The target was a Rieske domain-containing protein from Bacteria candidate phyla.

Target sequence: MPWIKVAKTADIPDGEIHTISVEGKKMAVAHIGSEFFAIDDICTHAQCSLGEGSLVGQEVECPCHGSRFDVKSGSVRFLPATVPVKTYSLKVEGEDILVEI

Starting nanobody, numbered sequentially along the chain: EVQLVESGGGLVQPGGSLTLSCAASGFTFSDYIMAWYRQAPGKKRELVAGIIPDGNTYYDDSVKGRFTISRDNAKNSVYLQMNSLRAEDTAVYYCARHNPNSPDPDDTVWGQGTLVTVSS

Predicted starting complex, target first:
């Protein structure tokens, strides 16, 4: 599977999660400490944008109804979402963030 | 085989109380989200309450303050205590199991349902 550059590390400050569109697919990329994580942007409850939400530790909170997901695993951490979000493999090379799609 | 079996439904007067029970088998109960849904005649099935493995709970606004979800991992059971029942709570109530770590729709398991009728 190809690795695709989705952003530069500087585009996403520590403690933030941002929506990124690549090849027609929306994903949310989180920066937590020295690590970056990529998940689908669409909350599984009501399809709100997770990149518009906020990070609390390793969890993203959806801005619409407060569902939370672990950004590393995609796991549901707070209802009303009952289905995990898809995660993507991510690596950082130099200043580039790459995601395997 | 994974199974969820609801019980405790029945006929109750407005303002009354019922406790629904859901006995689970065939899986590691403590790893899953457990939830109660309801479906009134002519309506879509809706989430009423849920409880995640860490014990955090969720309630639909229509039942907040009146309903309490709980789980007993030693008995592989989840409960819905329903107080101050109203006519609009009349529905078939379903127990559901959701895998918080799997997006596979086939990992969701439903019980057969138990009827709650609230009538004056």
């Amino acid at each position: 599977m190809p690795w695709i550059k989705v952003a530069k590390t500087a585009d996403i400050p520590d403690g933030e999660i941002h929506t990124i569109s690549v090849e027609g697919k929306k994903m949310a990329v989180a920066h937590i400490g020295s690590e970056f994580f990529a998940i689908d942007d669409i909350c599984t409850h009501a399809q709100c944008s997770l990149g518009e939400g906020s990070l609390v530790g390793q969890e993203v909170e959806c801005p619409c109804h407060g569902s939370r997901f672990d950004v590393k695993s995609g796991s549901v951490r707070f209802l009303p979402a009952t289905v995990p979000v898809k995660t993507y493999s991510l690596k950082v090379e130099g200043e580039d963030i790459l995601v395997e799609i | 085989e994974v199974q969820l079996v609801e019980s405790g439904g029945g006929l109750v007067q407005p303002g009354g109380s019922l406790t629904l029970s859901c006995a689970a088998s065939g899986f590691t109960f403590s790893d899953y989200i457990m939830a109660w849904y309801r479906q009134a005649p002519g309506k879509k099935r809706e989430l009423v309450a849920g409880i995640i493995p860490d014990g955090n709970t969720y309630y639909d606004d229509s039942v907040k303050g009146r309903f309490t979800i709980s789980r007993d991992n030693a008995k592989n059971s989840v409960y819905l205590q329903m107080n101050s029942l109203r006519a609009e709570d009349t529905a078939v109530y379903y127990c559901a199991r959701h895998n918080p770590n799997s997006p596979d729709p086939d990992d969701t398991v439903w019980g057969q349902g138990t009827l709650v009728t609230v009538s004056s």

All structures and binding changes described here were computational predictions, not laboratory measurements.

## Round 1: N101M + S102I + P103I

The CDR3 mutations N101M + S102I + P103I left predicted binding essentially unchanged. Binder N101 had hydrogen-bonded to target S75, whereas methionine simply rested against it. I102, like the serine, only grazed target P84, while I103 packed against target P84 and K86 more fully than proline had. The added packing may have offset the lost hydrogen bond. The starting design remained the current lead.

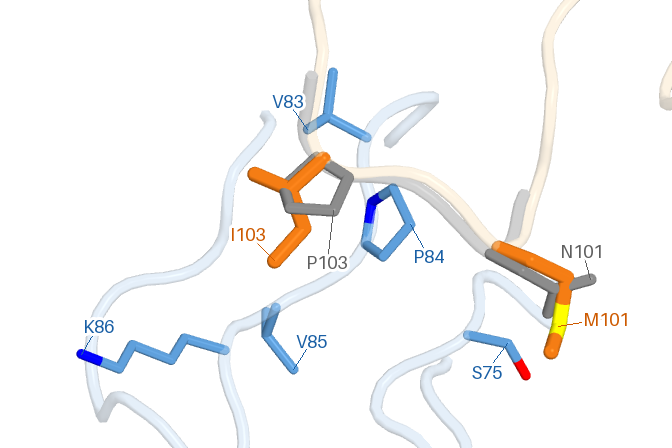
P103I and N101M near target S75 and V83 to K86, with old side chains gray, new ones orange and target residues blue. Dashes in these pictures mark polar contacts in a single prediction; a bond that most other predictions lack is treated as absent in the text.

## Round 2: I52L

I52L in CDR2 improved the modelled interface. Isoleucine had packed only against target L79, but leucine also reached R77 and F78. Moving the branch point away from the backbone probably let the same hydrophobic bulk lie better along this target loop. This variant became the current lead.

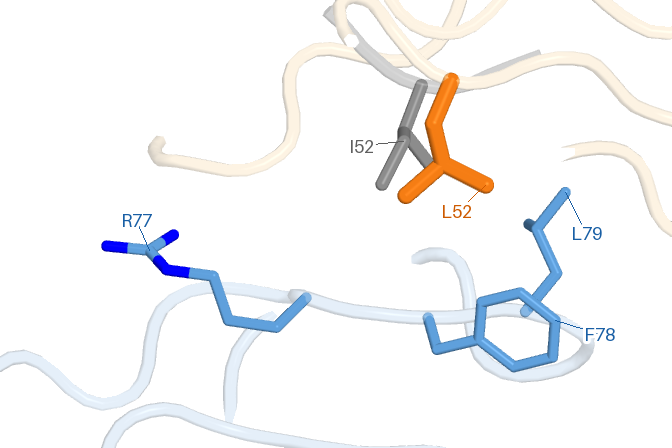
I52L beside target R77, F78 and L79.

## Round 3: N101Y + D104S + D106S

The predicted effect of N101Y + D104S + D106S was negative, and the set was dropped. In the current lead, binder N101 hydrogen-bonded to target S75, while neither CDR3 aspartate made a stable target contact. The variant could not be placed reliably, and the effect of the tyrosine could not be separated from that of removing the charges.

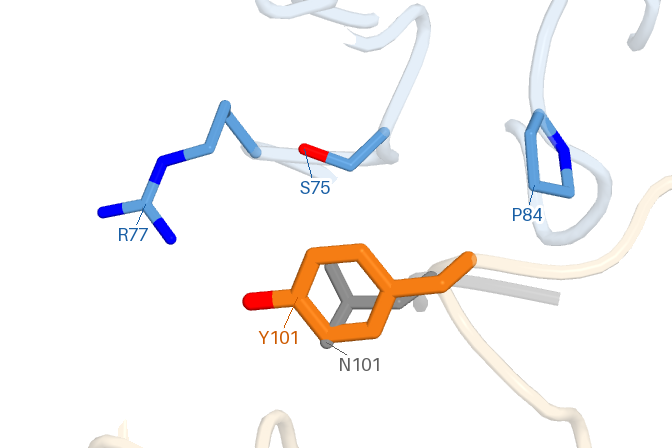
N101Y with target S75, R77 and P84.

## Round 4: G50D

With G50D, the modelled interface deteriorated sharply. This CDR2 glycine had just brushed target L79, and the variant had no dependable binding pose. Aspartate probably forced both bulk and charge into a tight space beside a hydrophobic side chain. Glycine stayed.

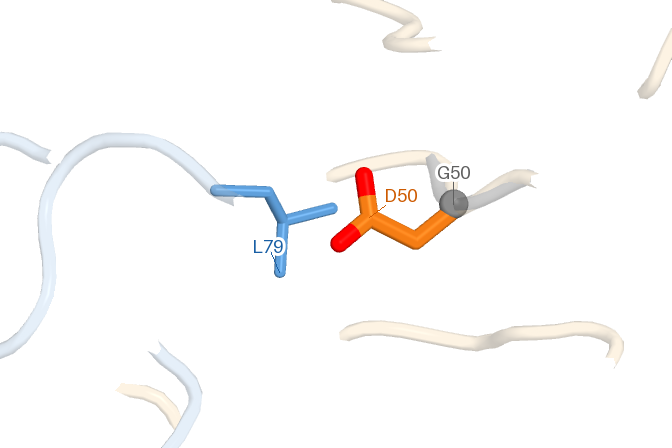
G50D near target L79, with the variant overlaid on the earlier design's pose.

## Round 5: D106S

On its own, D106S was neutral in the prediction and was not adopted. Neither aspartate nor serine at this CDR3 position held a contact with the target. That suggested the loss in round 3 came from the other mutations or from the combination.

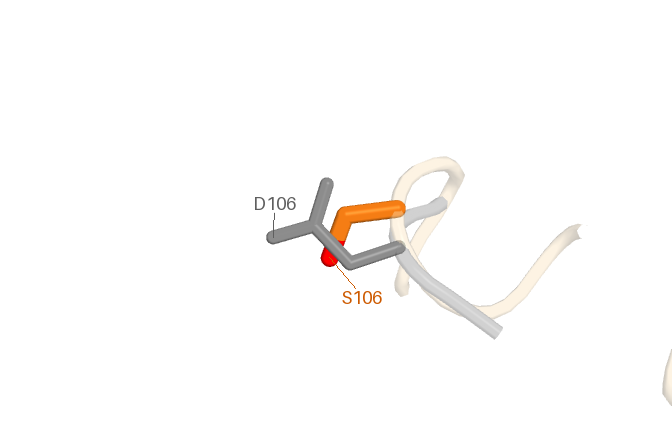
D106S, with no target residue close enough to draw.

## Round 6: N101L

N101L had a negative predicted effect, so the current lead kept its asparagine. Leucine could not supply the side-chain hydrogen bond to target S75, and the binder's placement became uncertain. Since methionine had been tolerated within the round 1 set, leucine's branched shape may have mattered as well as its lack of polarity.

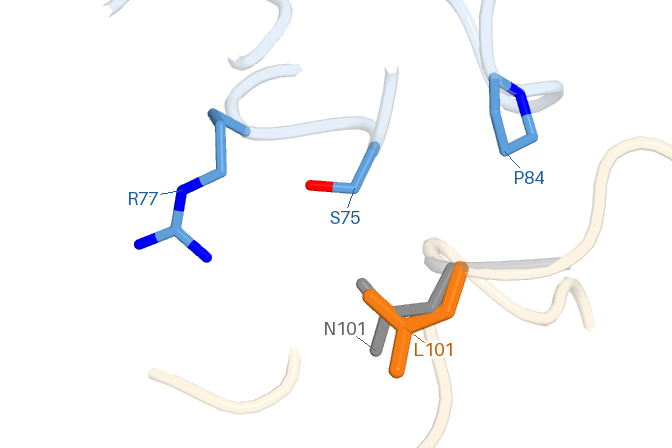
N101L alongside target S75, R77 and P84.

## Round 7: T57Y

T57Y made no appreciable difference to the modelled interface and was left behind. Threonine and tyrosine both only skimmed target F78. This CDR2 side chain probably pointed away from the target, where an added ring had little to offer.

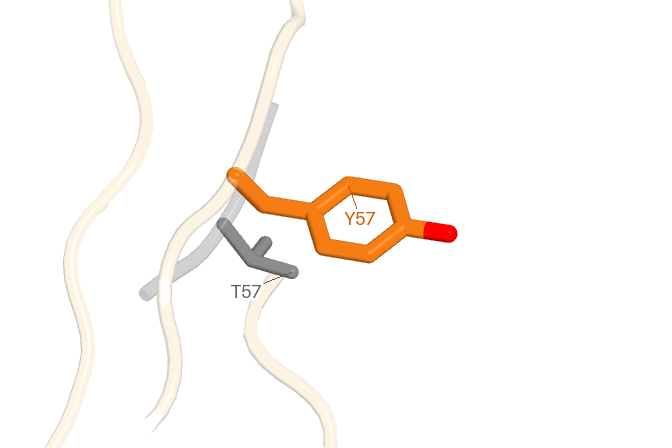
T57Y, with no target residue near enough to show.

## Round 8: I33F + H98L + N99R

Together, I33F + H98L + N99R had a strongly negative predicted effect and were discarded. Binder I33 in CDR1 had packed against target V76 and L79. In CDR3, H98 had rested on target T82, and N99 had lightly touched target T82 and P84. No reliable pose emerged for the variant. Crowding by phenylalanine or loss of the histidine's fit was plausible, but no single mutation could be blamed.

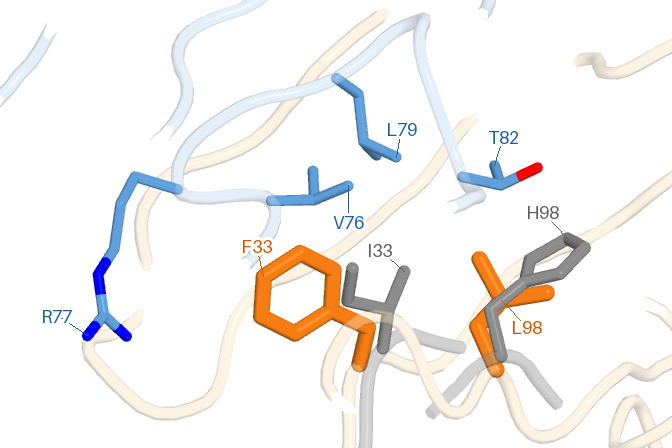
I33F and H98L with target V76, R77, L79 and T82.

## Round 9: L52M + N101Y + D107E

The modelled interface improved with L52M + N101Y + D107E, and all three entered the current lead. Binder M52 kept leucine's contacts with target R77, F78 and L79 and added V76, probably because its longer, flexible chain could follow the loop. Binder Y101 packed against target S75 in place of the hydrogen bond, while E107, like the aspartate, made no lasting contact.

The credit could not be divided, but Y101, also present in round 3, was evidently acceptable in this company.

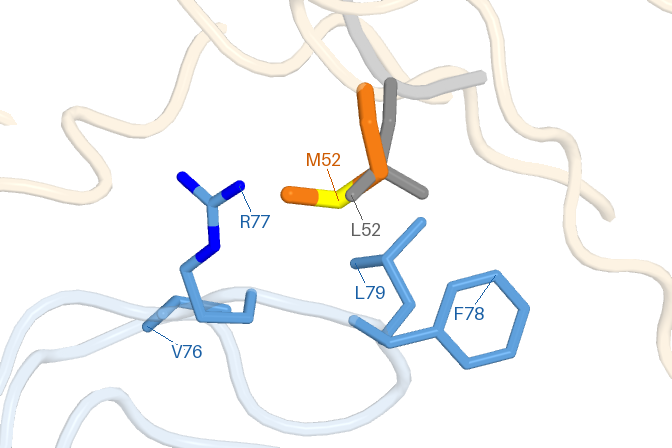
L52M beside target V76, R77, F78 and L79.

## Round 10: M52I

M52I restored the starting residue, and the modelled interface deteriorated. Isoleucine held on to target L79 but lost V76, R77 and F78. This agreed with round 2 and supported the idea that reach mattered here in addition to hydrophobicity. Methionine was retained.

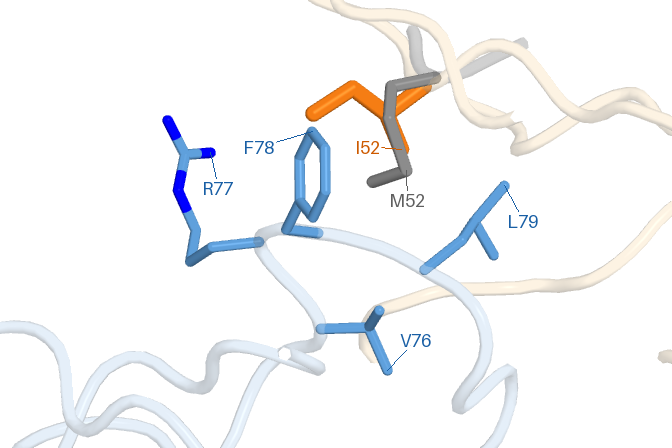
M52I next to target V76, R77, F78 and L79.

## Round 11: Y58E

For Y58E in CDR2, the predicted effect was negative. Tyrosine had lain across target F78, L79 and P80, whereas glutamate reached only L79. A broad aromatic ring presumably suited this nonpolar patch better than a narrow, charged side chain. The current lead kept Y58.

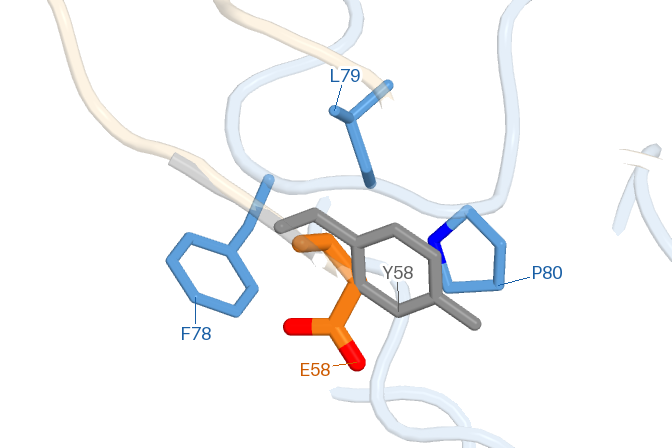
Y58E with target F78, L79 and P80.

## Round 12: N56W + T57I + P103V

N56W + T57I + P103V made the modelled interface deteriorate substantially, and none was kept. Binder W56 still packed on target F78, and I57 still only grazed it. V103 packed against target P84, where proline had brushed V83 and P84. Elsewhere, binder M52 lost its contact with target F78. The bulky tryptophan may have disturbed that packing, but these modest shifts did not explain the size of the drop.

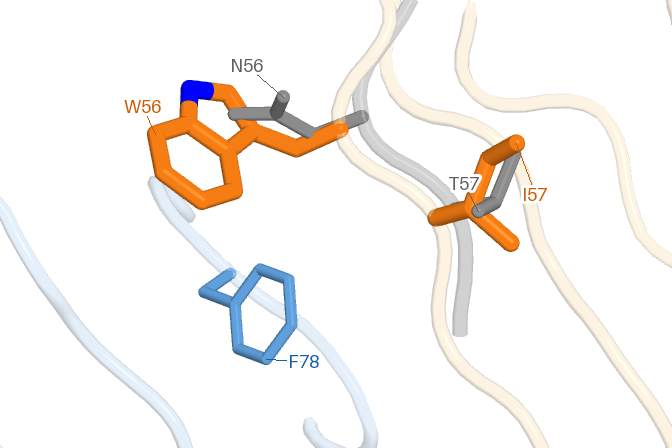
N56W and T57I near target F78.

## Round 13: M52W + P100N + S102M

The predicted effect of M52W + P100N + S102M was strongly negative, and the current lead stood. Binder M52 had spanned target V76 to L79, and S102 had skimmed target P84. Binder P100 had both packed against target V76 and formed a backbone-to-backbone hydrogen bond with it. The variant could not be positioned with confidence. Tryptophan may have been too large, or losing proline may have loosened the CDR3 backbone behind that bond.

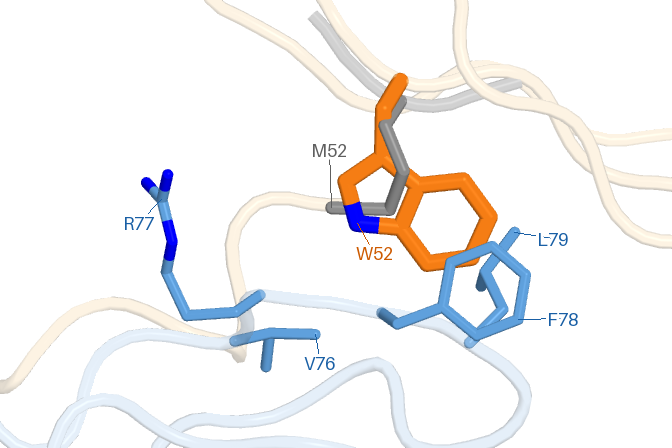
M52W with target V76 to L79, the variant superimposed on the earlier design's pose.

## Round 14: I51F

I51F had a positive predicted effect and joined the current lead. Both isoleucine and phenylalanine made only glancing contact with target L79, so the contacts did not explain the gain. The ring might have altered packing within the nanobody and steadied CDR2.

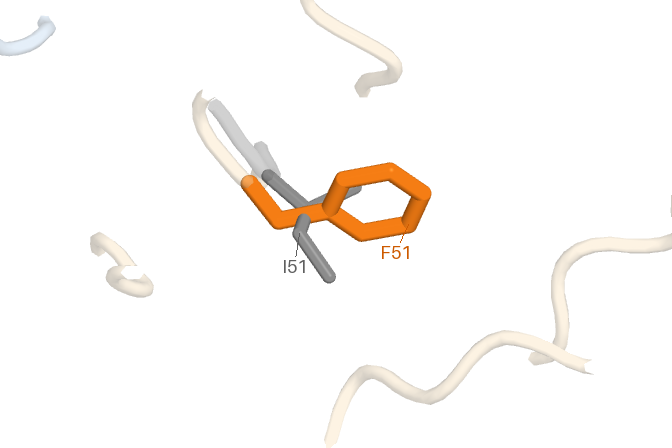
I51F, with no target residue within drawing distance.

## Round 15: M52I + N56S + Y58K

Under M52I + N56S + Y58K, the modelled interface deteriorated severely, and the set was rejected. The replaced binder residues had jointly covered target V76 to P80, each touching F78, and without them no trustworthy pose was found. M52I had already been unfavorable alone. Shortening residue 56 and trading the ring at 58 for a charge probably stripped away more packing.

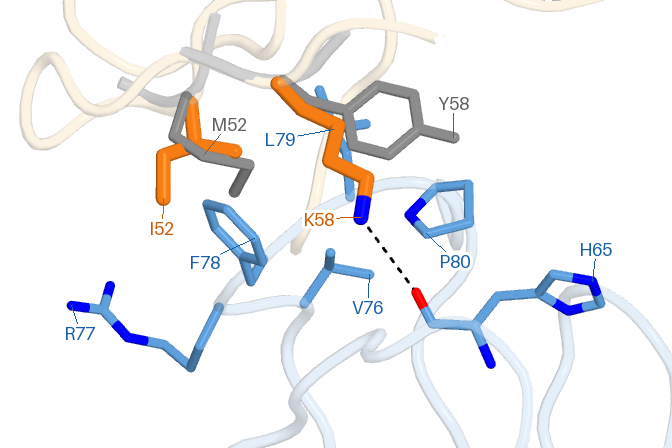
M52I and Y58K with target H65 and V76 to P80.

## Round 16: Y101F

The predicted effect of Y101F was negative, so tyrosine stayed. Either ring packed against target S75, and binder framework residue L47 even gained a contact with target L79. The comparison pointed to a useful role for the hydroxyl, perhaps in a partly solvated spot, though the contacts did not show why.

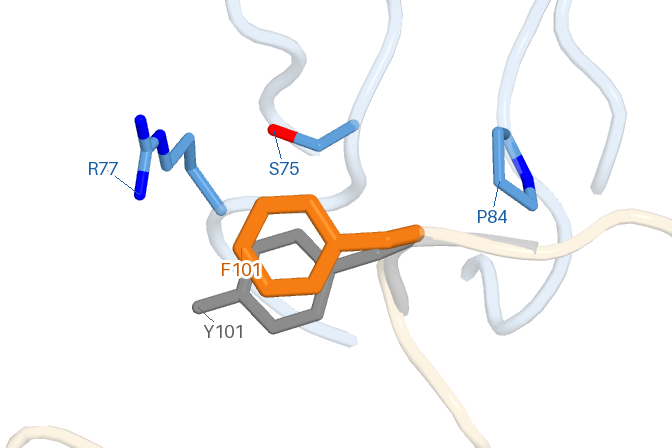
Y101F near target S75, R77 and P84.

## Round 17: G50Y + H98T + Y101F

A large deterioration of the modelled interface followed G50Y + H98T + Y101F, which were not carried forward. Binder G50 had grazed target L79, while H98 and Y101 had packed on target T82 and S75, respectively. The variant's placement was unreliable. Beyond the cost already seen for Y101F, tyrosine may have overfilled the space at 50, and threonine may have been too short at 98.

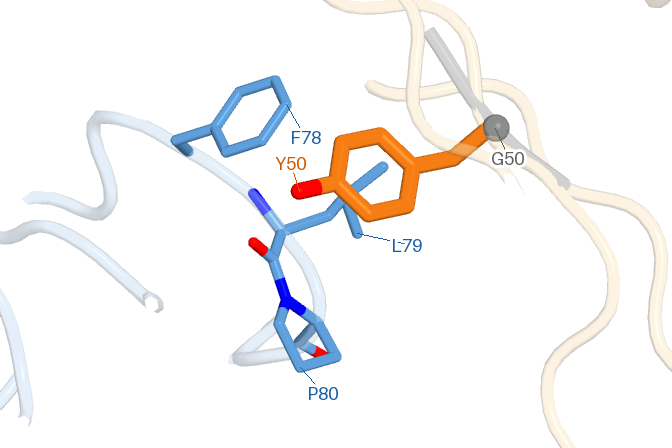
G50Y by target F78, L79 and P80, with the variant laid over the earlier design's pose.

## Round 18: I33E

I33E had a strongly negative predicted effect and was set aside. Isoleucine had nestled against target V76 and L79, and the glutamate variant had no well-defined pose. Burying a carboxylate against these hydrophobic side chains was the likely penalty.

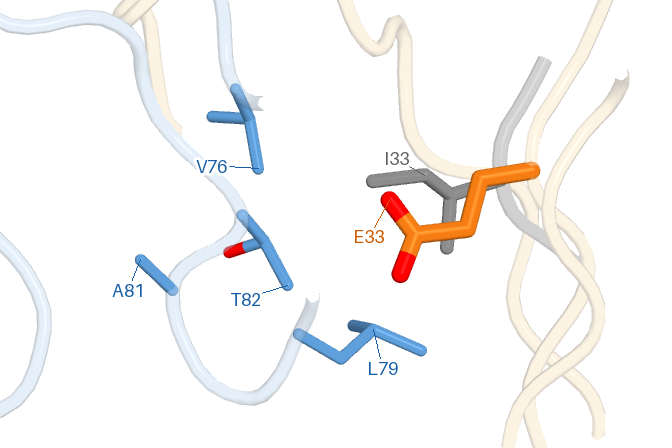
I33E with target V76, L79, A81 and T82.

## The final design and what the predictions favored

The best design was the current lead from round 14, carrying I51F + I52M + N101Y + D107E relative to the start. Its predicted binding was far better than the starting nanobody's, and its interface was modelled with confidence.

Final sequence: EVQLVESGGGLVQPGGSLTLSCAASGFTFSDYIMAWYRQAPGKKRELVAGFMPDGNTYYDDSVKGRFTISRDNAKNSVYLQMNSLRAEDTAVYYCARHNPYSPDPDETVWGQGTLVTVSS

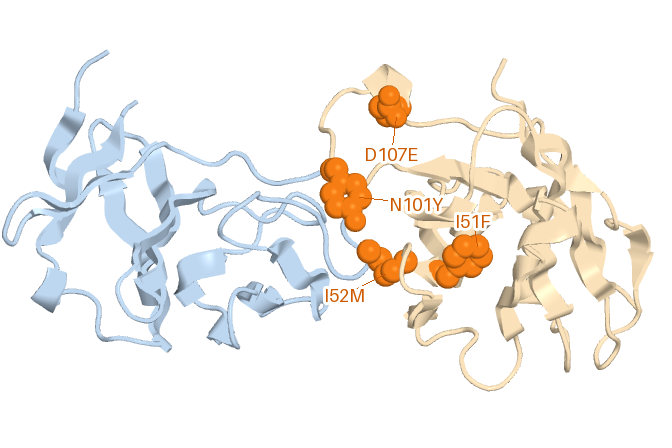
The whole final complex, with the target pale blue, the binder pale orange and side chains that differ from the start as orange spheres.

The predictions favored a binder that covered the target loop from S75 to P84 with well-fitted, largely nonpolar side chains, especially around V76, F78, L79 and P80. On the binder, that meant aliphatic I33, a long, flexible hydrophobe at 52 and aromatic Y58, supported by N56 on target F78 and L47 on target P80. F51 helped, apparently indirectly.

In CDR3, the favored design kept H98 against target T82 and P100 bonded through its backbone to target V76, although neither was mutated alone. At binder position 101, beside target S75, tyrosine was preferred to phenylalanine and asparagine to leucine, suggesting some value in a polar group.

The predictions argued against negative charge at binder positions 33, 50 and 58, and against isoleucine at 52. G50 was best left alone, and large aromatics at 33, 50, 52 or 56 appeared only in strongly unfavorable combinations. The single mutations at 57 and 106, which had little or no target contact, offered no predicted gain.